# Changing a minibinder against an acetoacetate metabolism regulator

The target, an acetoacetate metabolism regulator from Gammaproteobacteria: MMDICKDTAKIALSQASVLISGESGTGKELIARAIHYNSRRAKGPFIKVNCAALPESLLESELFGHEKGAFTGAQTLRQGLFERANEGTLLLDEIGEMPLVLQAKLLRILQEREFERIGGHQTIKVDIRIIAATNRDLQAW

The starting 71-residue binder: RKESEYEVIPVKVEGEIPIDDNVFERASKFISEAVKKAEEEGRPILGIYIKVNRLSENELKIEIYFILEKR

In silico complex, binder last:
């Protein structure tokens, strides 16, 4: 519990990861935007995604994008949110709803600063600041 | 990875912000000043935890915990 949070913070050290907690409607997005526009990335994109809004496969496609033909229905290349948030900030709302397999992929992207689209072989370099939001009170942990 | 190899120093900054048409500017100022206070410690910031609570329909409480590397 506490050790997992500390390990995650250490992995994200170079970009000073931010975690925001509070009940829905308490202004977490307002705070996230304030952080972005007071940072060195203020001129870069600010993109929000709600991790609870999509099933895992759709969330993965939104984040990573896909090559044409990567799966049934992948009729064109789609640029993912990680690629679109390059040199900017990505707000992951309700991070606790992100499937564990996607959380592992996220950590690798933050460590290695690269990923591949679904069904693709091209390595895409990215530099993204992650702000995570949750309704959980982490002090109880 | 062993926790004992990296000692940390928490620095807390808190305040209350009125909820009005200028709440974004107020939040921006609060965060900027909090970051400056944390940077005055002269230590790398390892992480930032922010807790936001609505105290009333007109007021937010913001608590920022900076996790600093101990030297």
């Amino acid at each position: 519990m506490m050790d997992i949070c500390k390990d995650t913070a250490k992995i994200a050290l170079s970009q000073a990861s931010v975690l925001i907690s509070g009940e829905s409607g308490t202004g977490k997005e307002l705070i996230a935007r304030a952080i972005h526009y007071n940072s060195r990335r203020a001129k870069g994109p600010f993109i929000k995604v709600n991790c609870a809004a999509l099933p895992e496969s759709l969330l993965e496609s939104e984040l990573f994008g896909h090559e044409k033909g990567a799966f049934t229905g992948a009729q064109t290349l789609r640029q993912g949110l990680f690629e679109r948030a390059n040199e900017g900030t990505l707000l992951l709302d309700e991070i606790g709803e992100m499937p564990l397999v996607l959380q592992a992929k996220l950590l690798r992207i933050l460590q290695e600063r690269e990923f591949e689209r679904i069904g693709g072989h091209q390595t895409i370099k990215v530099d993204i600041r992650i702000i995570a939001a949750t309704n959980r009170d982490l002090q109880a942990w | 990875r062993k926790e004992s190899e990296y000692e940390v120093i928490p620095v807390k900054v808190e305040g209350e912000i009125p909820i009005d048409d200028n709440v974004f500017e107020r939040a921006s100022k609060f965060i900027s000043e909090a970051v400056k206070k944390a940077e005055e410690e002269g230590r790398p910031i390892l992480g930032i935890y922010i807790k936001v609570n609505r105290l009333s329909e007109n007021e937010l409480k913001i608590e920022i915990y900076f996790i600093l590397e101990k030297r």

The site includes the target's strand around Val18 to Ser21, the loop after it, and a helix bearing Leu30 to Asn38. The binder pairs its second strand with that strand and lays its first helix against that helix.

All structures and binding outcomes here are computer predictions, not measurements. Each mutant is compared with the parent sequence, the best design so far.

## Phe24 to Val, Ser28 to Ile

Q: In the binder's helix, Phe24 covers target Leu30, Arg33, Ala34 and Tyr37, while Ser28 grazes target Ala34 and Asn38. Is binding lost with Val24 and Ile28?

A: Yes, predicted binding declines. Ile28 meets target Thr8 and Ala34, but Val24 keeps only target Leu30. The lost coverage may contribute.

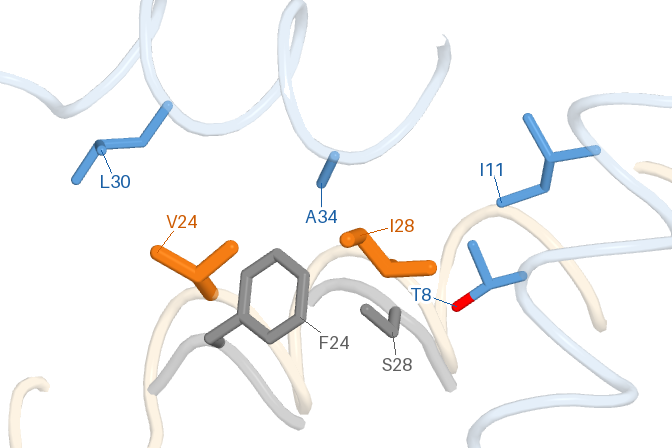
Phe24 to Val and Ser28 to Ile near target Leu30 and Ala34, the old binder overlaid on the new pose, with old side chains gray, new orange and target residues blue. Each close-up shows one of several predicted models, with close polar atoms joined by dashes; only those that persist from model to model count as bonds in the text.

## Ile50 to Trp, Arg54 to His

Q: Binder Ile50 packs against target Val18, Ile20 and Ile31, and Arg54 brushes target Gly25 and Thr26. What verdict would you give Trp50 with His54?

A: Strongly unfavourable; predicted binding plummets. No reliable pose emerges. Tryptophan may be too bulky here, though His54 could also matter.

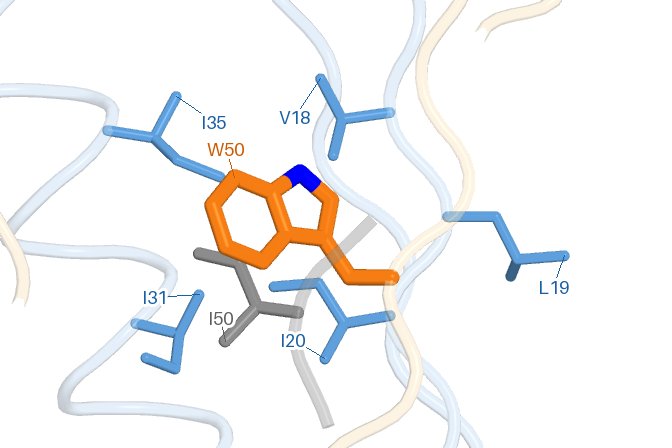
Ile50 to Trp near target Val18, Ile20 and Ile31.

## Ile48 to Phe

Q: Binder Ile48 pairs its backbone with target Ser17 and Leu19 and rests against target Val18. Does phenylalanine raise, lower or preserve binding?

A: It lowers predicted binding. The same contacts persist, leaving the decline unexplained; perhaps the ring fits awkwardly.

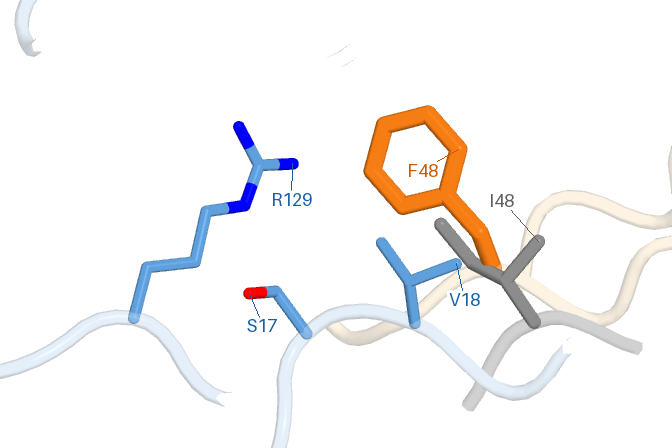
Ile48 to Phe near target Ser17, Val18 and Arg129.

## Tyr6 to Ile, Val23 to Thr, Leu60 to Ile

Q: Binder Tyr6 has no stable target contact, Val23 touches target Leu30, and Leu60 skims target Thr26 and Leu30. What do Ile6, Thr23 and Ile60 do to the interaction?

A: Nothing notable; the modelled interaction holds. Thr23, shaped like valine, keeps target Leu30, and binder Arg54 gains a hydrogen bond to the backbone of target Gly25.

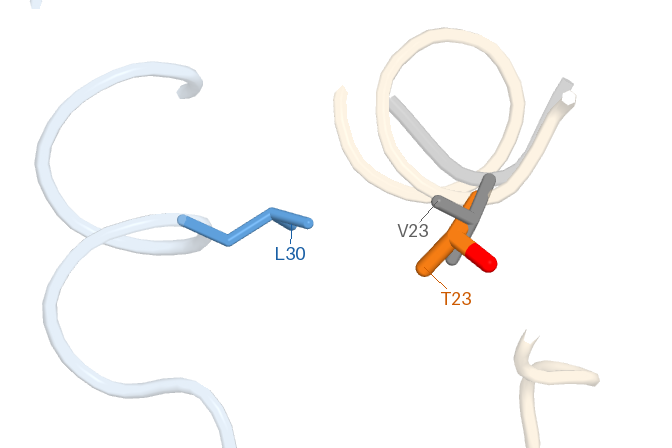
Val23 to Thr beside target Leu30.

## Tyr6 to Pro, Ile48 to Leu

Q: Binder Tyr6 lies outside the interface, while Ile48 lines the target's strand. Is binding lost with Pro6 and Leu48?

A: No, predicted binding is preserved. Leu48 keeps the backbone bonds and target Val18, although binder Ile50 loses that residue. A similarly sized aliphatic side chain seems acceptable.

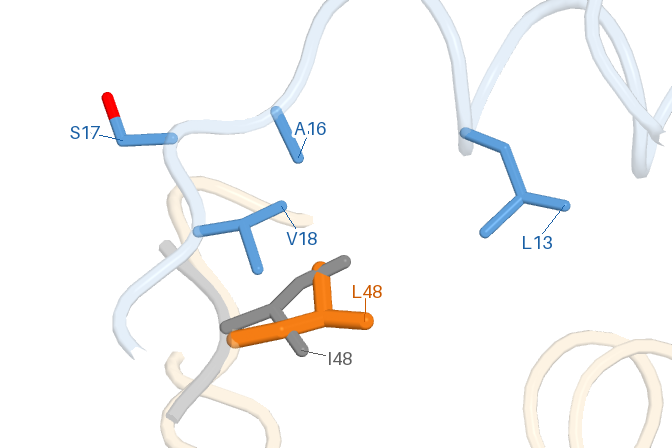
Ile48 to Leu near target Ser17 and Val18, the old binder overlaid on the new pose.

## Gly47 to Ala, Val52 to Gln

Q: Binder Gly47 grazes target Ser17; Val52 pairs its backbone with target Ser21 and touches target Thr26. How would you judge Ala47 with Gln52?

A: Neutral; predicted binding is flat. Gln52 keeps the pairing and adds hydrogen bonds to target Thr26 and Gly27's backbone. These may merely repay the cost of taking an amide out of water.

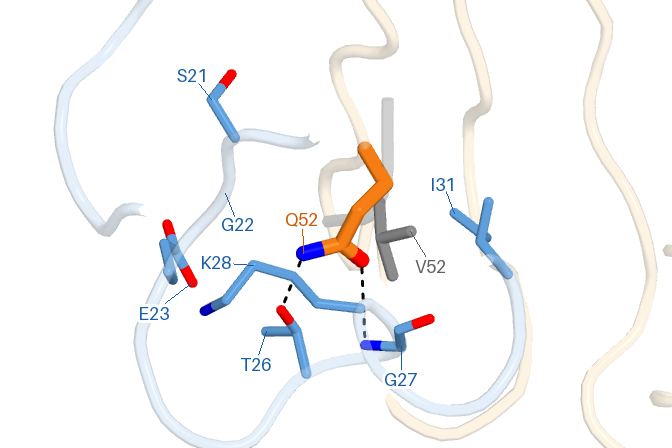
Val52 to Gln near target Thr26, Gly27 and Lys28.

## Ile50 to Val

Q: Consider binder Ile50, against target Val18, Ile20 and Ile31. Does valine raise, lower or preserve binding?

A: It raises predicted binding, and this mutant becomes the parent sequence. Val50 packs only against target Ile20 and retains backbone bonds to target Leu19 and Ser21. A smaller side chain may let the strands settle together more comfortably.

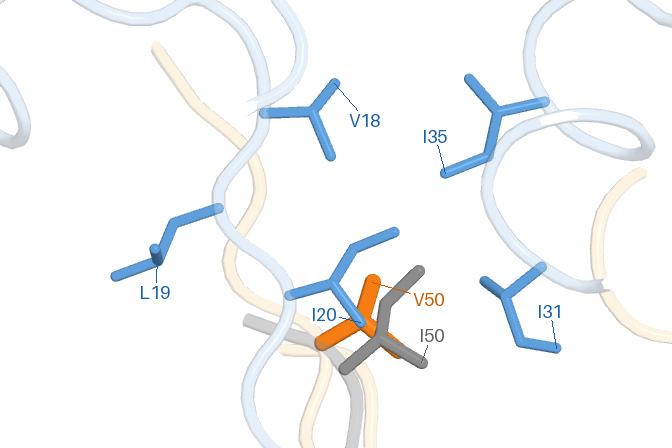
Ile50 to Val near target Val18, Ile20 and Ile31.

## Tyr49 to Leu, Val52 to Ala, Leu60 to Ile

Q: Binder Tyr49 touches target Leu19 and Leu138 and hydrogen-bonds to target Ser21. Val52 also pairs with that serine, and Leu60 skims target Leu30. What do Leu49, Ala52 and Ile60 do to the interaction?

A: They loosen it in the model. Leu49 keeps only target Leu19, Ala52 stays paired, and Ile60 brushes target Thr26. Shrinking two neighbouring side chains may leave the strand poorly packed.

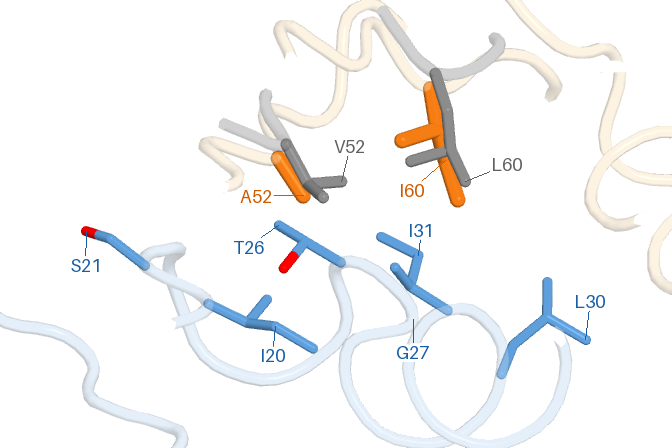
Val52 to Ala and Leu60 to Ile near target Ser21, Thr26 and Leu30.

## Gly47 to Ser, Glu59 to Leu

Q: Binder Gly47 just reaches target Ser17, and Glu59 has no lasting target contact. Is binding lost with Ser47 and Leu59?

A: No, predicted binding is gained, and both changes carry forward. Ser47 only grazes target Ala16 and Ser17, Leu59 makes no stable contact, and binder Tyr49 loses its hydrogen bond. The contacts do not explain the gain.

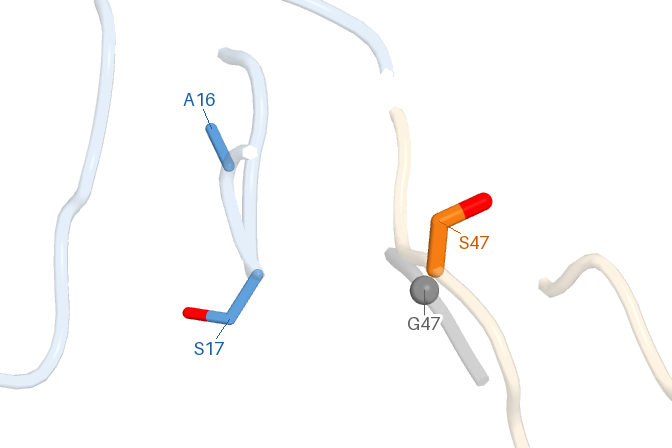
Gly47 to Ser beside target Ala16 and Ser17.

## Ser28 to Leu, Ser47 to Phe

Q: Binder Ser28 lightly touches target Ala34 and Asn38, as Ser47 does target Ala16 and Ser17. What is your verdict on Leu28 with Phe47?

A: Very unfavourable; predicted binding drops sharply. Yet contacts grow: Leu28 packs against target Ala34 and Tyr37, and Phe47 against target Ser17 and Leu19. Either bulky group might strain the fit.

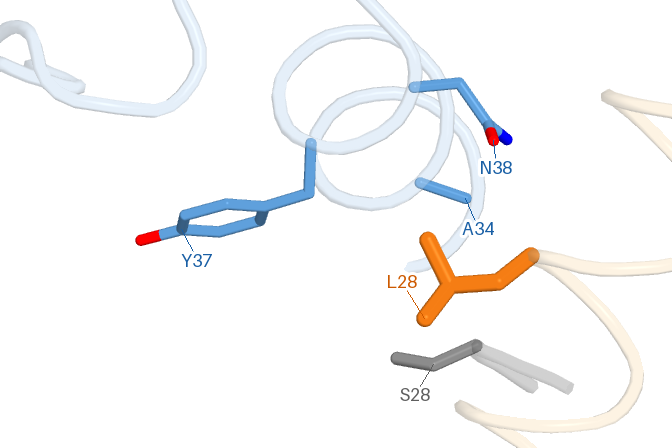
Ser28 to Leu near target Ala34, Tyr37 and Asn38.

## Phe24 to Val, Ile31 to Phe

Q: Binder Phe24 spans the target's helix, and binder Ile31 meets target Ala34 and Ile35. Do Val24 and Phe31 raise, lower or preserve binding?

A: They lower predicted binding greatly. Val24 scarcely reaches target Leu30, binder Ala27 loses it, and Phe31 keeps only target Ile35. The helices probably no longer mesh.

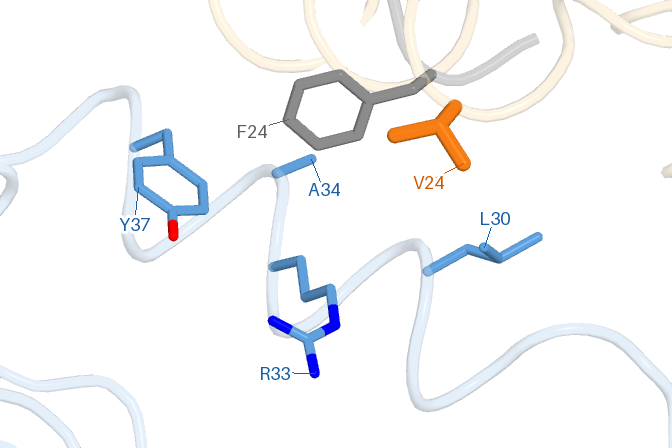
Phe24 to Val near target Leu30, Arg33, Ala34 and Tyr37.

## Val52 to Pro

Q: Binder Val52 pairs with target Ser21 and now touches target Gly27 and Ile31. What does proline do to the interaction?

A: It loosens the predicted interaction. Pro52 packs against target Ile20, Thr26 and Ile31, but the backbone bond disappears. Proline has no amide hydrogen to donate, a likely cause.

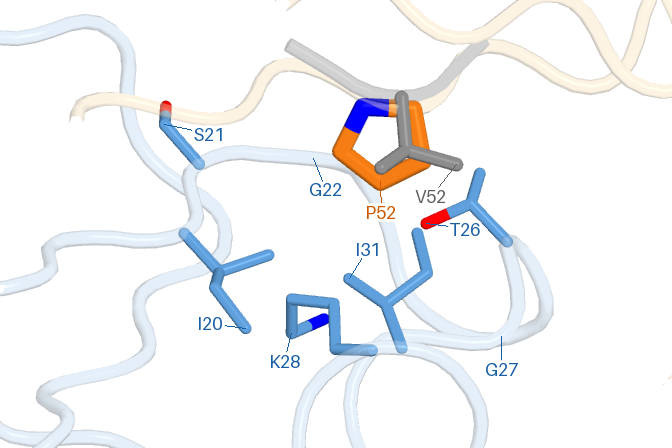
Val52 to Pro near target Ile20, Ser21 and Thr26.

## Val23 to Glu, Phe24 to Asp, Ser28 to Asn

Q: Binder Val23 touches target Leu30, Phe24 spans target Leu30 to Tyr37, and Ser28 grazes target Ala34 and Asn38. Is binding lost with Glu23, Asp24 and Asn28?

A: No, predicted binding improves, and all three enter the parent sequence. Both acids pack against target Leu30, and Asp24 forms a salt bridge with target Arg33. Asn28 meets target Ala34 and hydrogen-bonds through its backbone to target Asn38. Polar pairing plausibly compensates for the ring, though no change is tested alone.

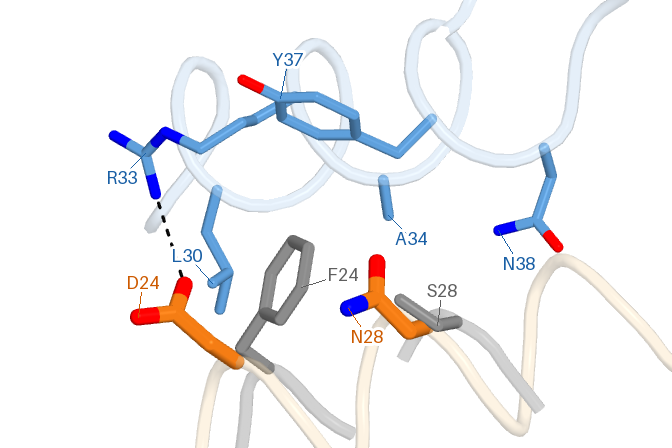
Phe24 to Asp and Ser28 to Asn near target Arg33, Ala34 and Asn38.

## Tyr49 to Leu

Q: Binder Tyr49 touches target Leu19 and again hydrogen-bonds to target Ser21. What verdict would you give leucine alone?

A: Neutral; predicted binding stays level. Leu49 retains only target Leu19, suggesting that tyrosine's hydrogen bond is dispensable here.

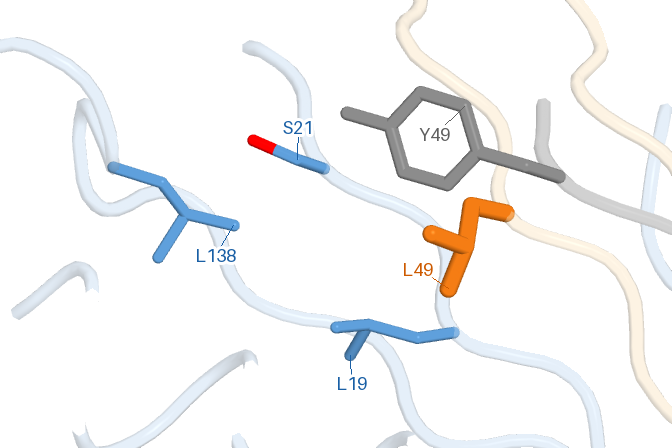
Tyr49 to Leu near target Leu19, Ser21 and Leu138.

## Tyr49 to Leu, Val52 to Pro

Q: Binder Tyr49 and Val52 both hydrogen-bond to target Ser21. Do Leu49 and Pro52 raise, lower or preserve binding?

A: They lower predicted binding. Leu49 reaches target Leu19 and Trp141, and Pro52 packs more widely, but both bonds vanish. Since Leu49 alone is neutral, proline is the likely cause.

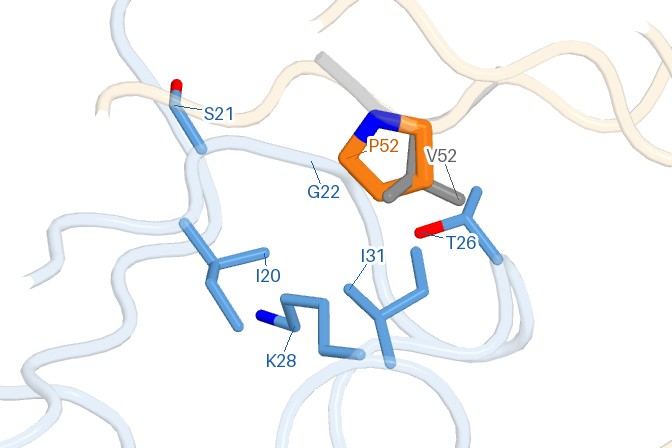
Val52 to Pro near target Ser21, Gly22 and Thr26.

## Val35 to Ala

Q: Val35, in the binder's helix, makes no consistent target contact. What does alanine do to the interaction?

A: Little; the predicted interaction holds. Ala35 touches target Leu13, apparently a minor contact, and the parent sequence stays.

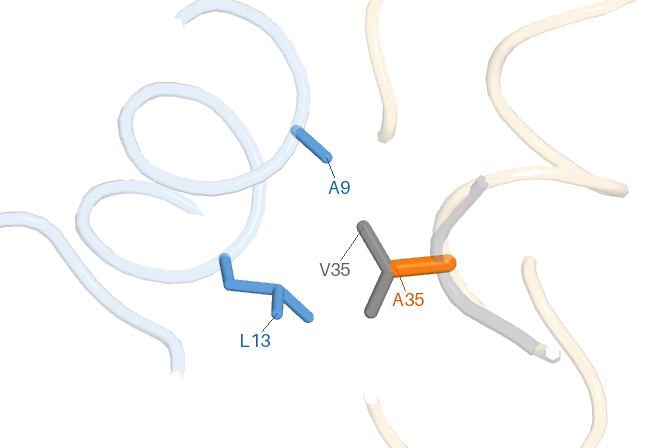
Val35 to Ala near target Ala9 and Leu13, the old binder overlaid on the new pose.

## What this target wants

The best design carries Glu23, Asp24, Asn28, Ser47, Val50 and Leu59, and is predicted to bind far better than the start: RKESEYEVIPVKVEGEIPIDDNEDERANKFISEAVKKAEEEGRPILSIYVKVNRLSENLLKIEIYFILEKR

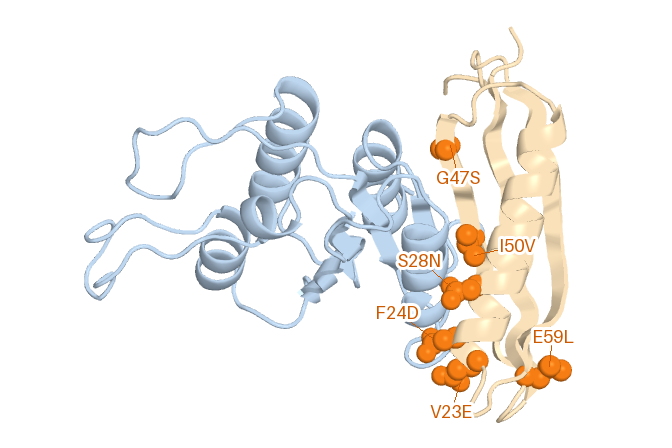
The final complex, target pale blue and binder pale orange, with changed side chains as orange spheres.

The predictions favour unbroken backbone pairing of binder positions 48, 50 and 52 with target Ser17, Leu19 and Ser21. They prefer isoleucine or leucine at 48, compact valine at 50 against target Ile20, and a residue able to donate a backbone hydrogen bond at 52. Position 49 accepts tyrosine or leucine against target Leu19.

On the binder's helix, they favour Glu23, Asp24 and Asn28 as a set, facing target Leu30, Arg33 and Asn38, with Ile31 retained against target Ala34 and Ile35.

They disfavour Pro52 and Phe48. Val24, large hydrophobic residues at 28, and aromatics at 31, 47 or 50 also look risky, though each appears only alongside other changes.